# A minibinder for cytochrome b pre-mRNA-processing protein 3

The target was cytochrome b pre-mRNA-processing protein 3 from Stappia.

Target sequence: MVFGLFRRRQRPEVIAAYTAIVAQARQPWLYVRYNVPDTVDGRFEMIMLHMILVLNRLRGEGDVAADFSQQLFDTFFADMDGSLREMGVGDLGVPKKVKKMAEAFYGRAGAIAEALAADGLQELENVVDRNLFADAPDAVASHAIARYLRTAADRLAHQDASSIIGGGPVWPEEPTDIG

Starting binder sequence: MSEKAKELFELVKELEEGKEIVYKLVFEDDDDDDDLDGDDLMAIYKQIFKVMMRLPDYINKIKDNPDDEEALEELKAEMEEKLSKLKEIKEALQ

Co-folded model of the target and the binder:
């Protein structure tokens, strides 16, 4: 059978979760306050990082979570492939684009899982530095995003897997700076 | 630890190694002479993803049921199916 993305079964909970991931990754305050590069690559990286946080949370949560995670990943990939085609980005054929996307995802998923298992923020800062700030190093921004990602991971850890699947991920709110 | 549980932990190691080998052969290779199209690549990546998401479940099931021969035999069959798929992909790429 041809890749299952073209046979979507309209699982509303998968679409809703993906929508919540993208909405959070595009929150303007992440770019303004934390200096995330507001470029195609930066926006793509942010969506991928938030996807990975959710997939990491659901990893090992049983068959239902694994099936949900597979569908969520398929949705992410189809959305990214469609966006690249509409923008006409690059002359890479579809196979080359799939390889680059899969490589980026696989590398980031492994690195984030290891960084979240480590004590402190240093490993997570290293991942952020290499992937969001490679062209213009910014240690203060990398630290801020690393703290944000840890907070987001902790928020997901406090949700039951069934709640994430049924109602979508719950994300940190924009910090209030009153003082 | 039972002999069956030890066997299944070795299968976990084989699955992890097989996943890494297939990933490196297909996705880390900068060589453009592969004849895999986008659908082939996504089908291969889906097999890698299934293993990645399920490995912690396998480990936990073995730890939680080390003497339950029937449960471990069912788990063994599932892991062997996934390992077989990875080996088929590896052989097809050589």

All structures and outcomes described here were computed, and none was checked by experiment.

## Step 1: M42L+D57H

Following M42L+D57H, both in the binder's third helix, predicted binding to the target was reduced. L42 kept the methionine's contacts with target F77 and V98 and added D81. H57 left target G60 for G62 and D63, hydrogen bonding to the latter. Among other shifts, binder K46 lost its salt bridge to target D74, while binder R54 gained one to target D67. Neither substitution could be blamed separately, and the starting sequence remained the working design.

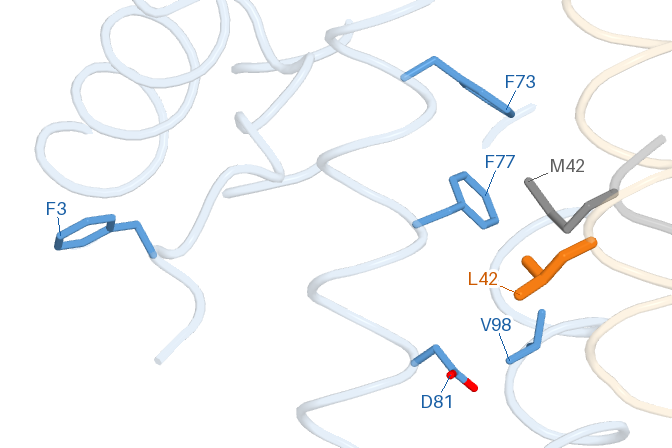
M42L near target F77, D81 and V98, with the old side chain in gray, the new one in orange and target residues in blue. Throughout, dashed lines are the polar contacts of just the one model drawn; the description keeps to bonds found in a majority of the models.

## Step 2: M42E

M42E had no appreciable effect on modelled binding. The methionine had rested against target F77 and V98, whereas glutamate gave up that packing and lay near the like charge of target D74. Both changes would ordinarily be costly, so the contacts did not explain the tolerance. The substitution was not kept.

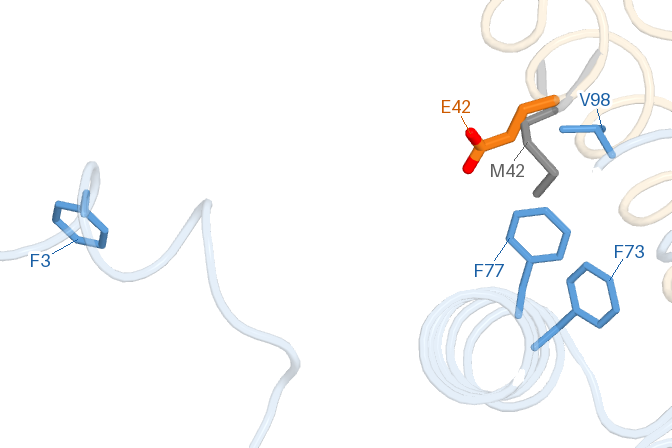
M42E among target F3, F73, F77 and V98.

## Step 3: Y45L+D57K

The Y45L+D57K variant, built from the working design, was predicted to be a far weaker binder. Y45, in the third helix, had lain against target F73, A102 and Y106, and binder D57 against target G60. The variant could not be placed reliably on the target and was discarded. Removing a ring from between aromatic neighbors may have contributed, but the simultaneous charge reversal left the cause uncertain.

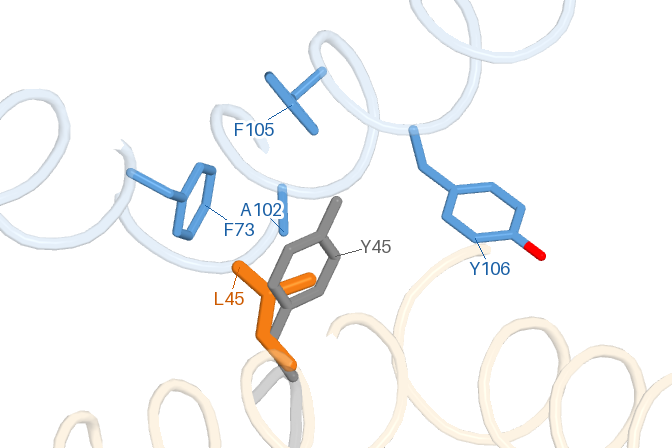
Y45L, laid onto the earlier design's pose, beside target F73, A102, F105 and Y106.

## Step 4: D39T

D39T yielded a binder expected to hold the target about as tightly as the working design did. The aspartate, early in the third helix, had only grazed target F3, and threonine found no lasting partner. The position appeared to contribute little, and D39 stayed.

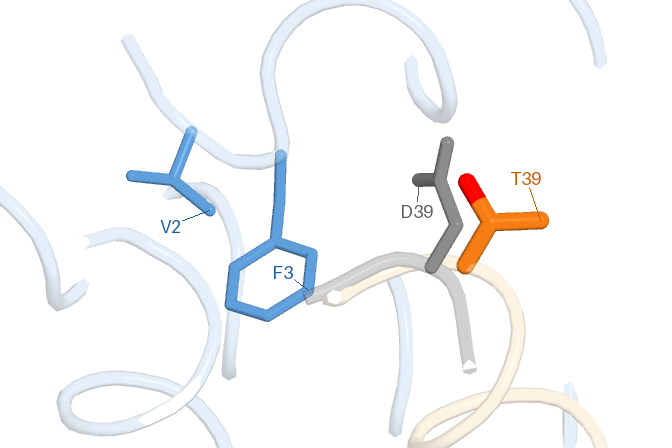
D39T with target V2 and F3.

## Step 5: G38Y

The prediction for G38Y was better binding. Glycine, near the start of the third helix, had made only glancing contact with target V94, P95 and V98. Tyrosine packed against target D81 and V98, suggesting that its ring filled space that glycine had left empty. The gain came even though binder E28 now lay near the like charge of target E103. G38Y entered the working design.

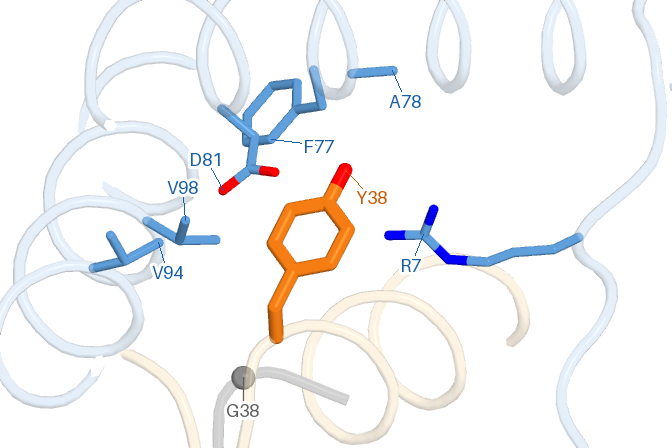
G38Y among target F77, D81, V94 and V98.

## Step 6: F49Q

For F49Q, computed binding was much lower. From the middle of the third helix, F49 had nestled against target L55, S69, Q70 and F73; glutamine merely brushed L55, Q70 and F73. Binder K19 and E20 also lost their hydrogen bonds to target Y106. A flexible polar amide was probably a poor replacement for a hydrophobic ring in this partly nonpolar site. F49 was retained.

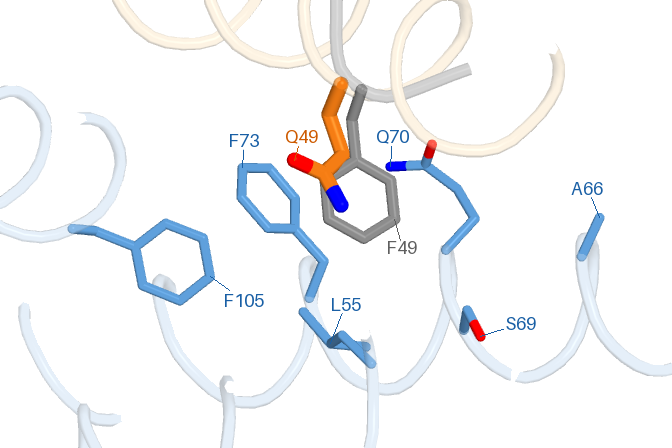
F49Q with target L55, S69, Q70, F73 and F105.

## Step 7: E20K

After E20K, a charge reversal in the first helix, predicted binding was diminished. Glutamate had hydrogen bonded to target Y106, but lysine made no persistent contact, and binder Y45 also ceased to pack against that tyrosine. The carboxylate may have helped position the target's ring by accepting a hydrogen bond from its hydroxyl, which lysine could not do. The substitution was dropped.

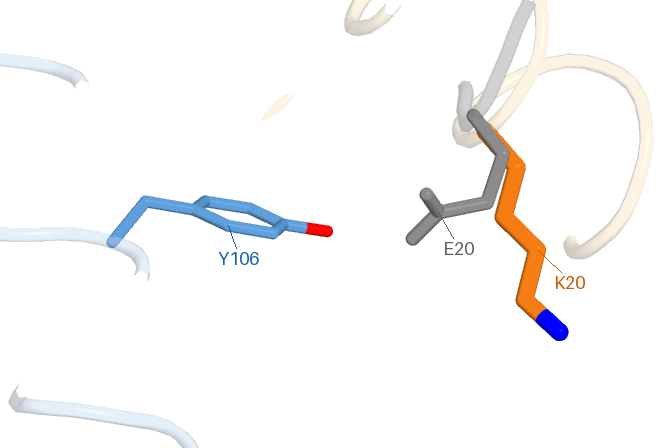
E20K beside target Y106.

## Step 8: D57K

D57K on its own was computed to be unfavorable. Lysine preserved the contact with target G60 and formed a salt bridge with target D63, but forfeited the aspartate's hydrogen bond to the backbone of target G62. A close fit to this loop seemed to be worth more than the added charge pair, and the working design was unchanged.

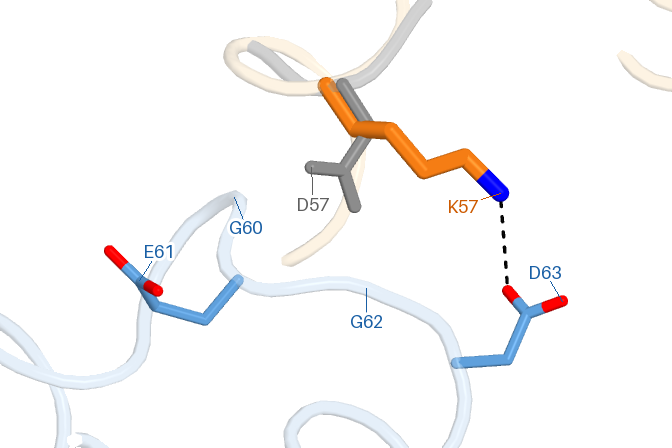
D57K alongside target G60, E61, G62 and D63.

## Step 9: K50L

Built from the working design, the K50L variant was predicted to be neither stronger nor weaker. The third-helix lysine had skimmed target Q70, and leucine touched target A66 and Q70 just as lightly, so it probably buried little surface. Binder K46 lost its salt bridge to target D74 without an evident net penalty. K50L was not carried forward.

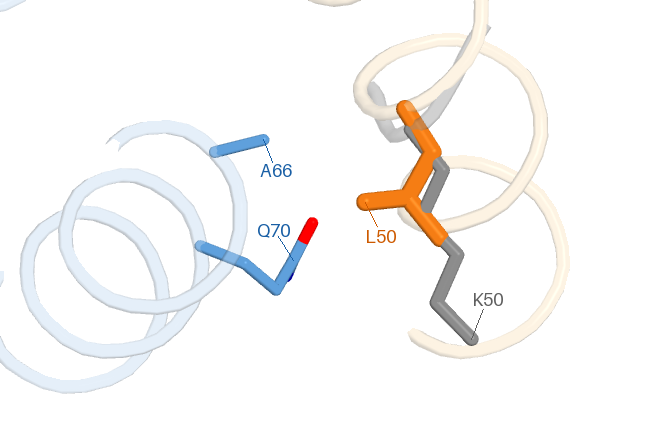
K50L near target A66 and Q70.

## Step 10: D33L+D40E

With D33L+D40E, the modelled affinity roughly matched that of the working design. Neither binder position, in the second and third helices respectively, held a stable contact with the target before or after substitution. That probably accounted for the indifference, and both aspartates were kept.

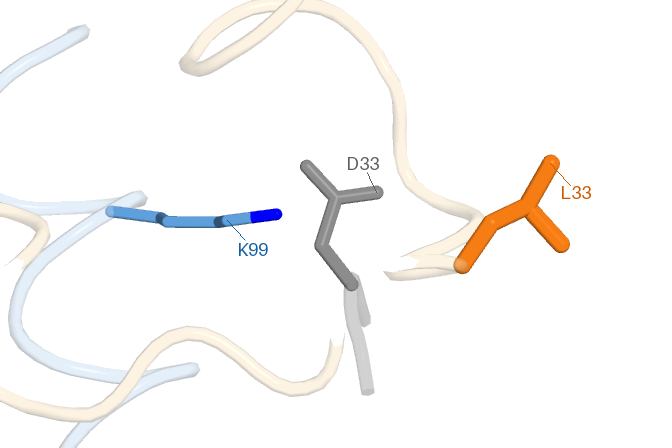
D33L with target K99.

## Step 11: E78Y

In short, the prediction for E78Y was little or no change. Replacing this fourth-helix glutamate removed a negative charge from the vicinity of target D63, but tyrosine established no regular contact of its own. Elsewhere, binder V26 lost a backbone hydrogen bond to target K99, and binder Y45 its packing with target Y106. Any relief of repulsion may have been small or offset, and the variant was set aside.

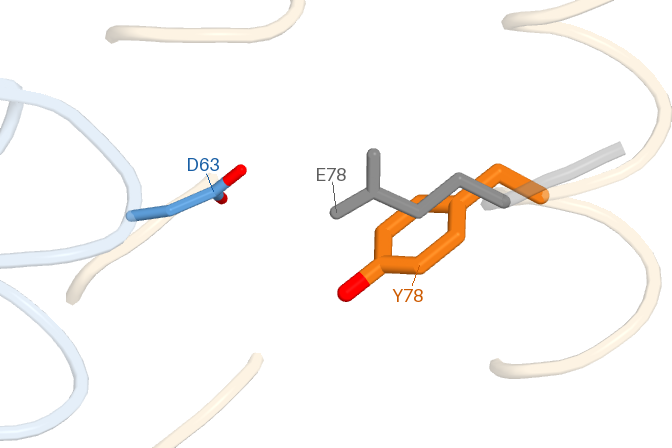
E78Y with target D63.

## Step 12: D57N

For D57N, predicted binding was higher. Aspartate had touched target G60 and hydrogen bonded to the backbone of G62. Asparagine packed against both glycines and bonded to the backbones of target E61 and G62. Its neutral amide, similar in size to the carboxylate but able to donate as well as accept hydrogen bonds, plausibly suited this acidic loop better.

Farther away, binder Y38 gained a hydrogen bond to target D81 and contact with P95, while binder L41 and M42 lost contact with target P95 and F73, respectively. D57N joined G38Y in the working design.

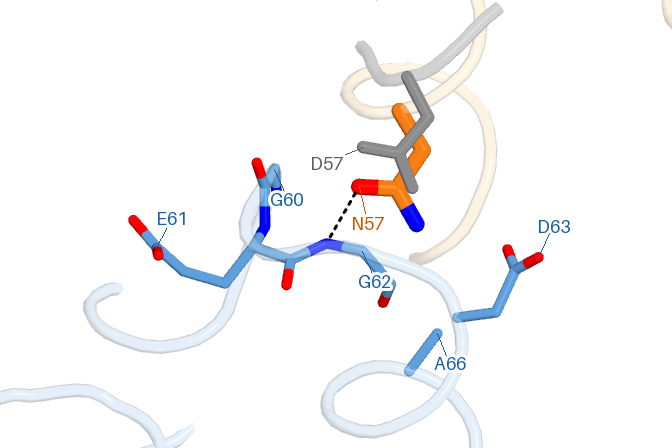
D57N beside target G60, E61, G62, D63 and A66.

## Step 13: Y23L+M52Y

Following Y23L+M52Y, modelled binding was enhanced. In the first helix, L23 lay against target Y106 as the tyrosine had. In the third, Y52 kept the methionine's backbone hydrogen bond to target R59 but packed against that arginine instead of Y106. Binder F27 and Y45 made new contacts with target Y106, while binder K19 and E20 lost their hydrogen bonds to it.

Aromatic rings often pair well with arginine, which offered one explanation, though neither substitution was tested alone. Both were carried forward.

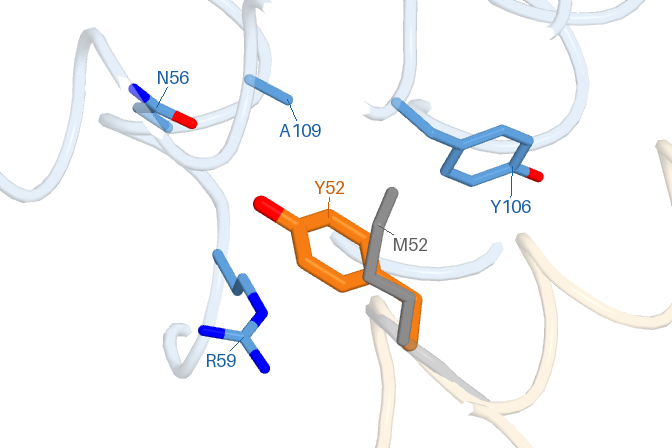
M52Y among target N56, R59, Y106 and A109.

## Step 14: K50E

K50E was essentially neutral for computed binding. Binder position 50 now hydrogen bonded to target Q70 through its backbone, an interaction that survived the charge reversal and presumably depended little on the side chain. Binder R54 gained a salt bridge to target D63 with no clear benefit, and K50 remained.

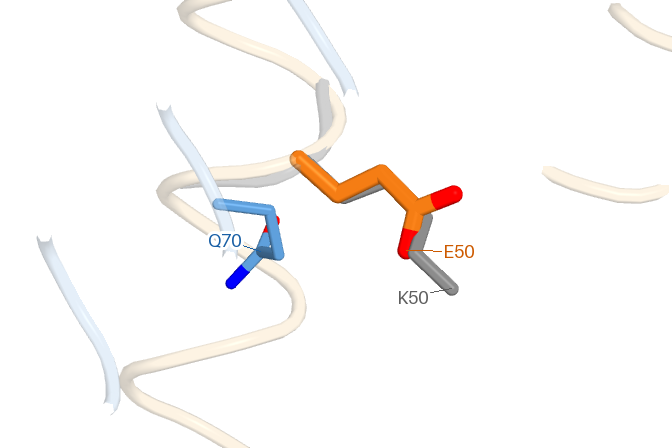
K50E beside target Q70.

## Step 15: Y38A+F49D

Made from the working design, the Y38A+F49D variant was predicted to be much the weaker binder. Y38 had engaged target D81, P95 and V98, and F49 had packed among target L55, S69, Q70, F73 and F105. Without the two rings, no dependable binding arrangement emerged. Lost packing and a charge facing nonpolar residues were both plausible causes, but their shares could not be separated. The variant was rejected.

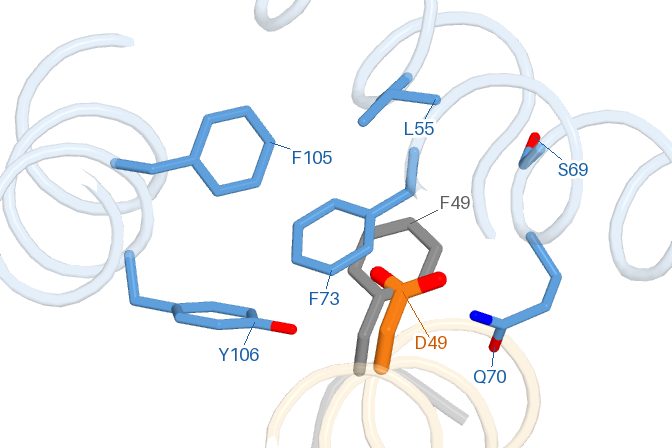
F49D with target L55, S69, Q70, F73, F105 and Y106.

## The final design

The best design was that of step 13, carrying Y23L+G38Y+M52Y+D57N. It was predicted to bind far better than the starting sequence, and its interface was modelled with confidence.

Final binder sequence: MSEKAKELFELVKELEEGKEIVLKLVFEDDDDDDDLDYDDLMAIYKQIFKVYMRLPNYINKIKDNPDDEEALEELKAEMEEKLSKLKEIKEALQ

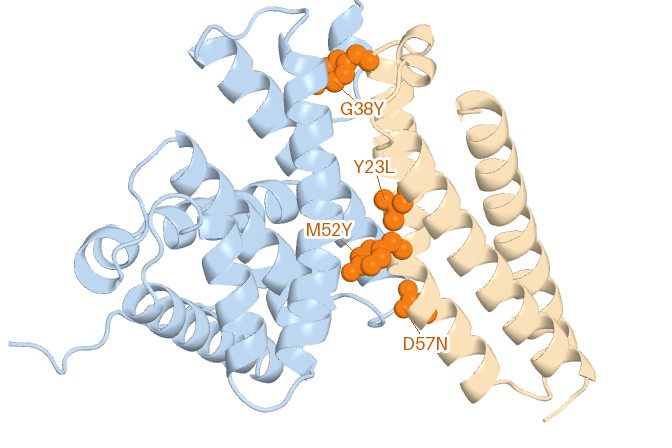
The whole final complex, with the target in pale blue, the binder in pale orange and side chains that differ from the start as orange spheres.

## What the target wanted from a binder

The predictions favored an interface carried mainly by the binder's third helix, with large aromatic side chains facing the target's helices. Binder F49 occupied the site formed around target L55, F73 and F105, and Y38 extended the packing to target D81, P95 and V98. Single substitutions supported both choices. The evidence for binder Y45, near target A102 and Y106, and for binder Y52, against target R59, came only from paired substitutions. From the first helix, L23 and F27 supplied hydrophobic contact with target Y106.

At the target's G60 to G62 loop, the preferred partner was a short, neutral side chain able to hydrogen bond to backbone. Asparagine at binder position 57 surpassed aspartate, whereas lysine fell short despite its salt bridge.

The predictions argued against a polar replacement for binder F49, against lysine at position 57, and against lysine at position 20, at least while E20 was bonded to target Y106. The substitutions tried at binder positions 33, 39, 40, 50 and 78 made little difference, as did M42E. Overall, predicted binding benefited more from aromatic packing and backbone hydrogen bonds than from added salt bridges.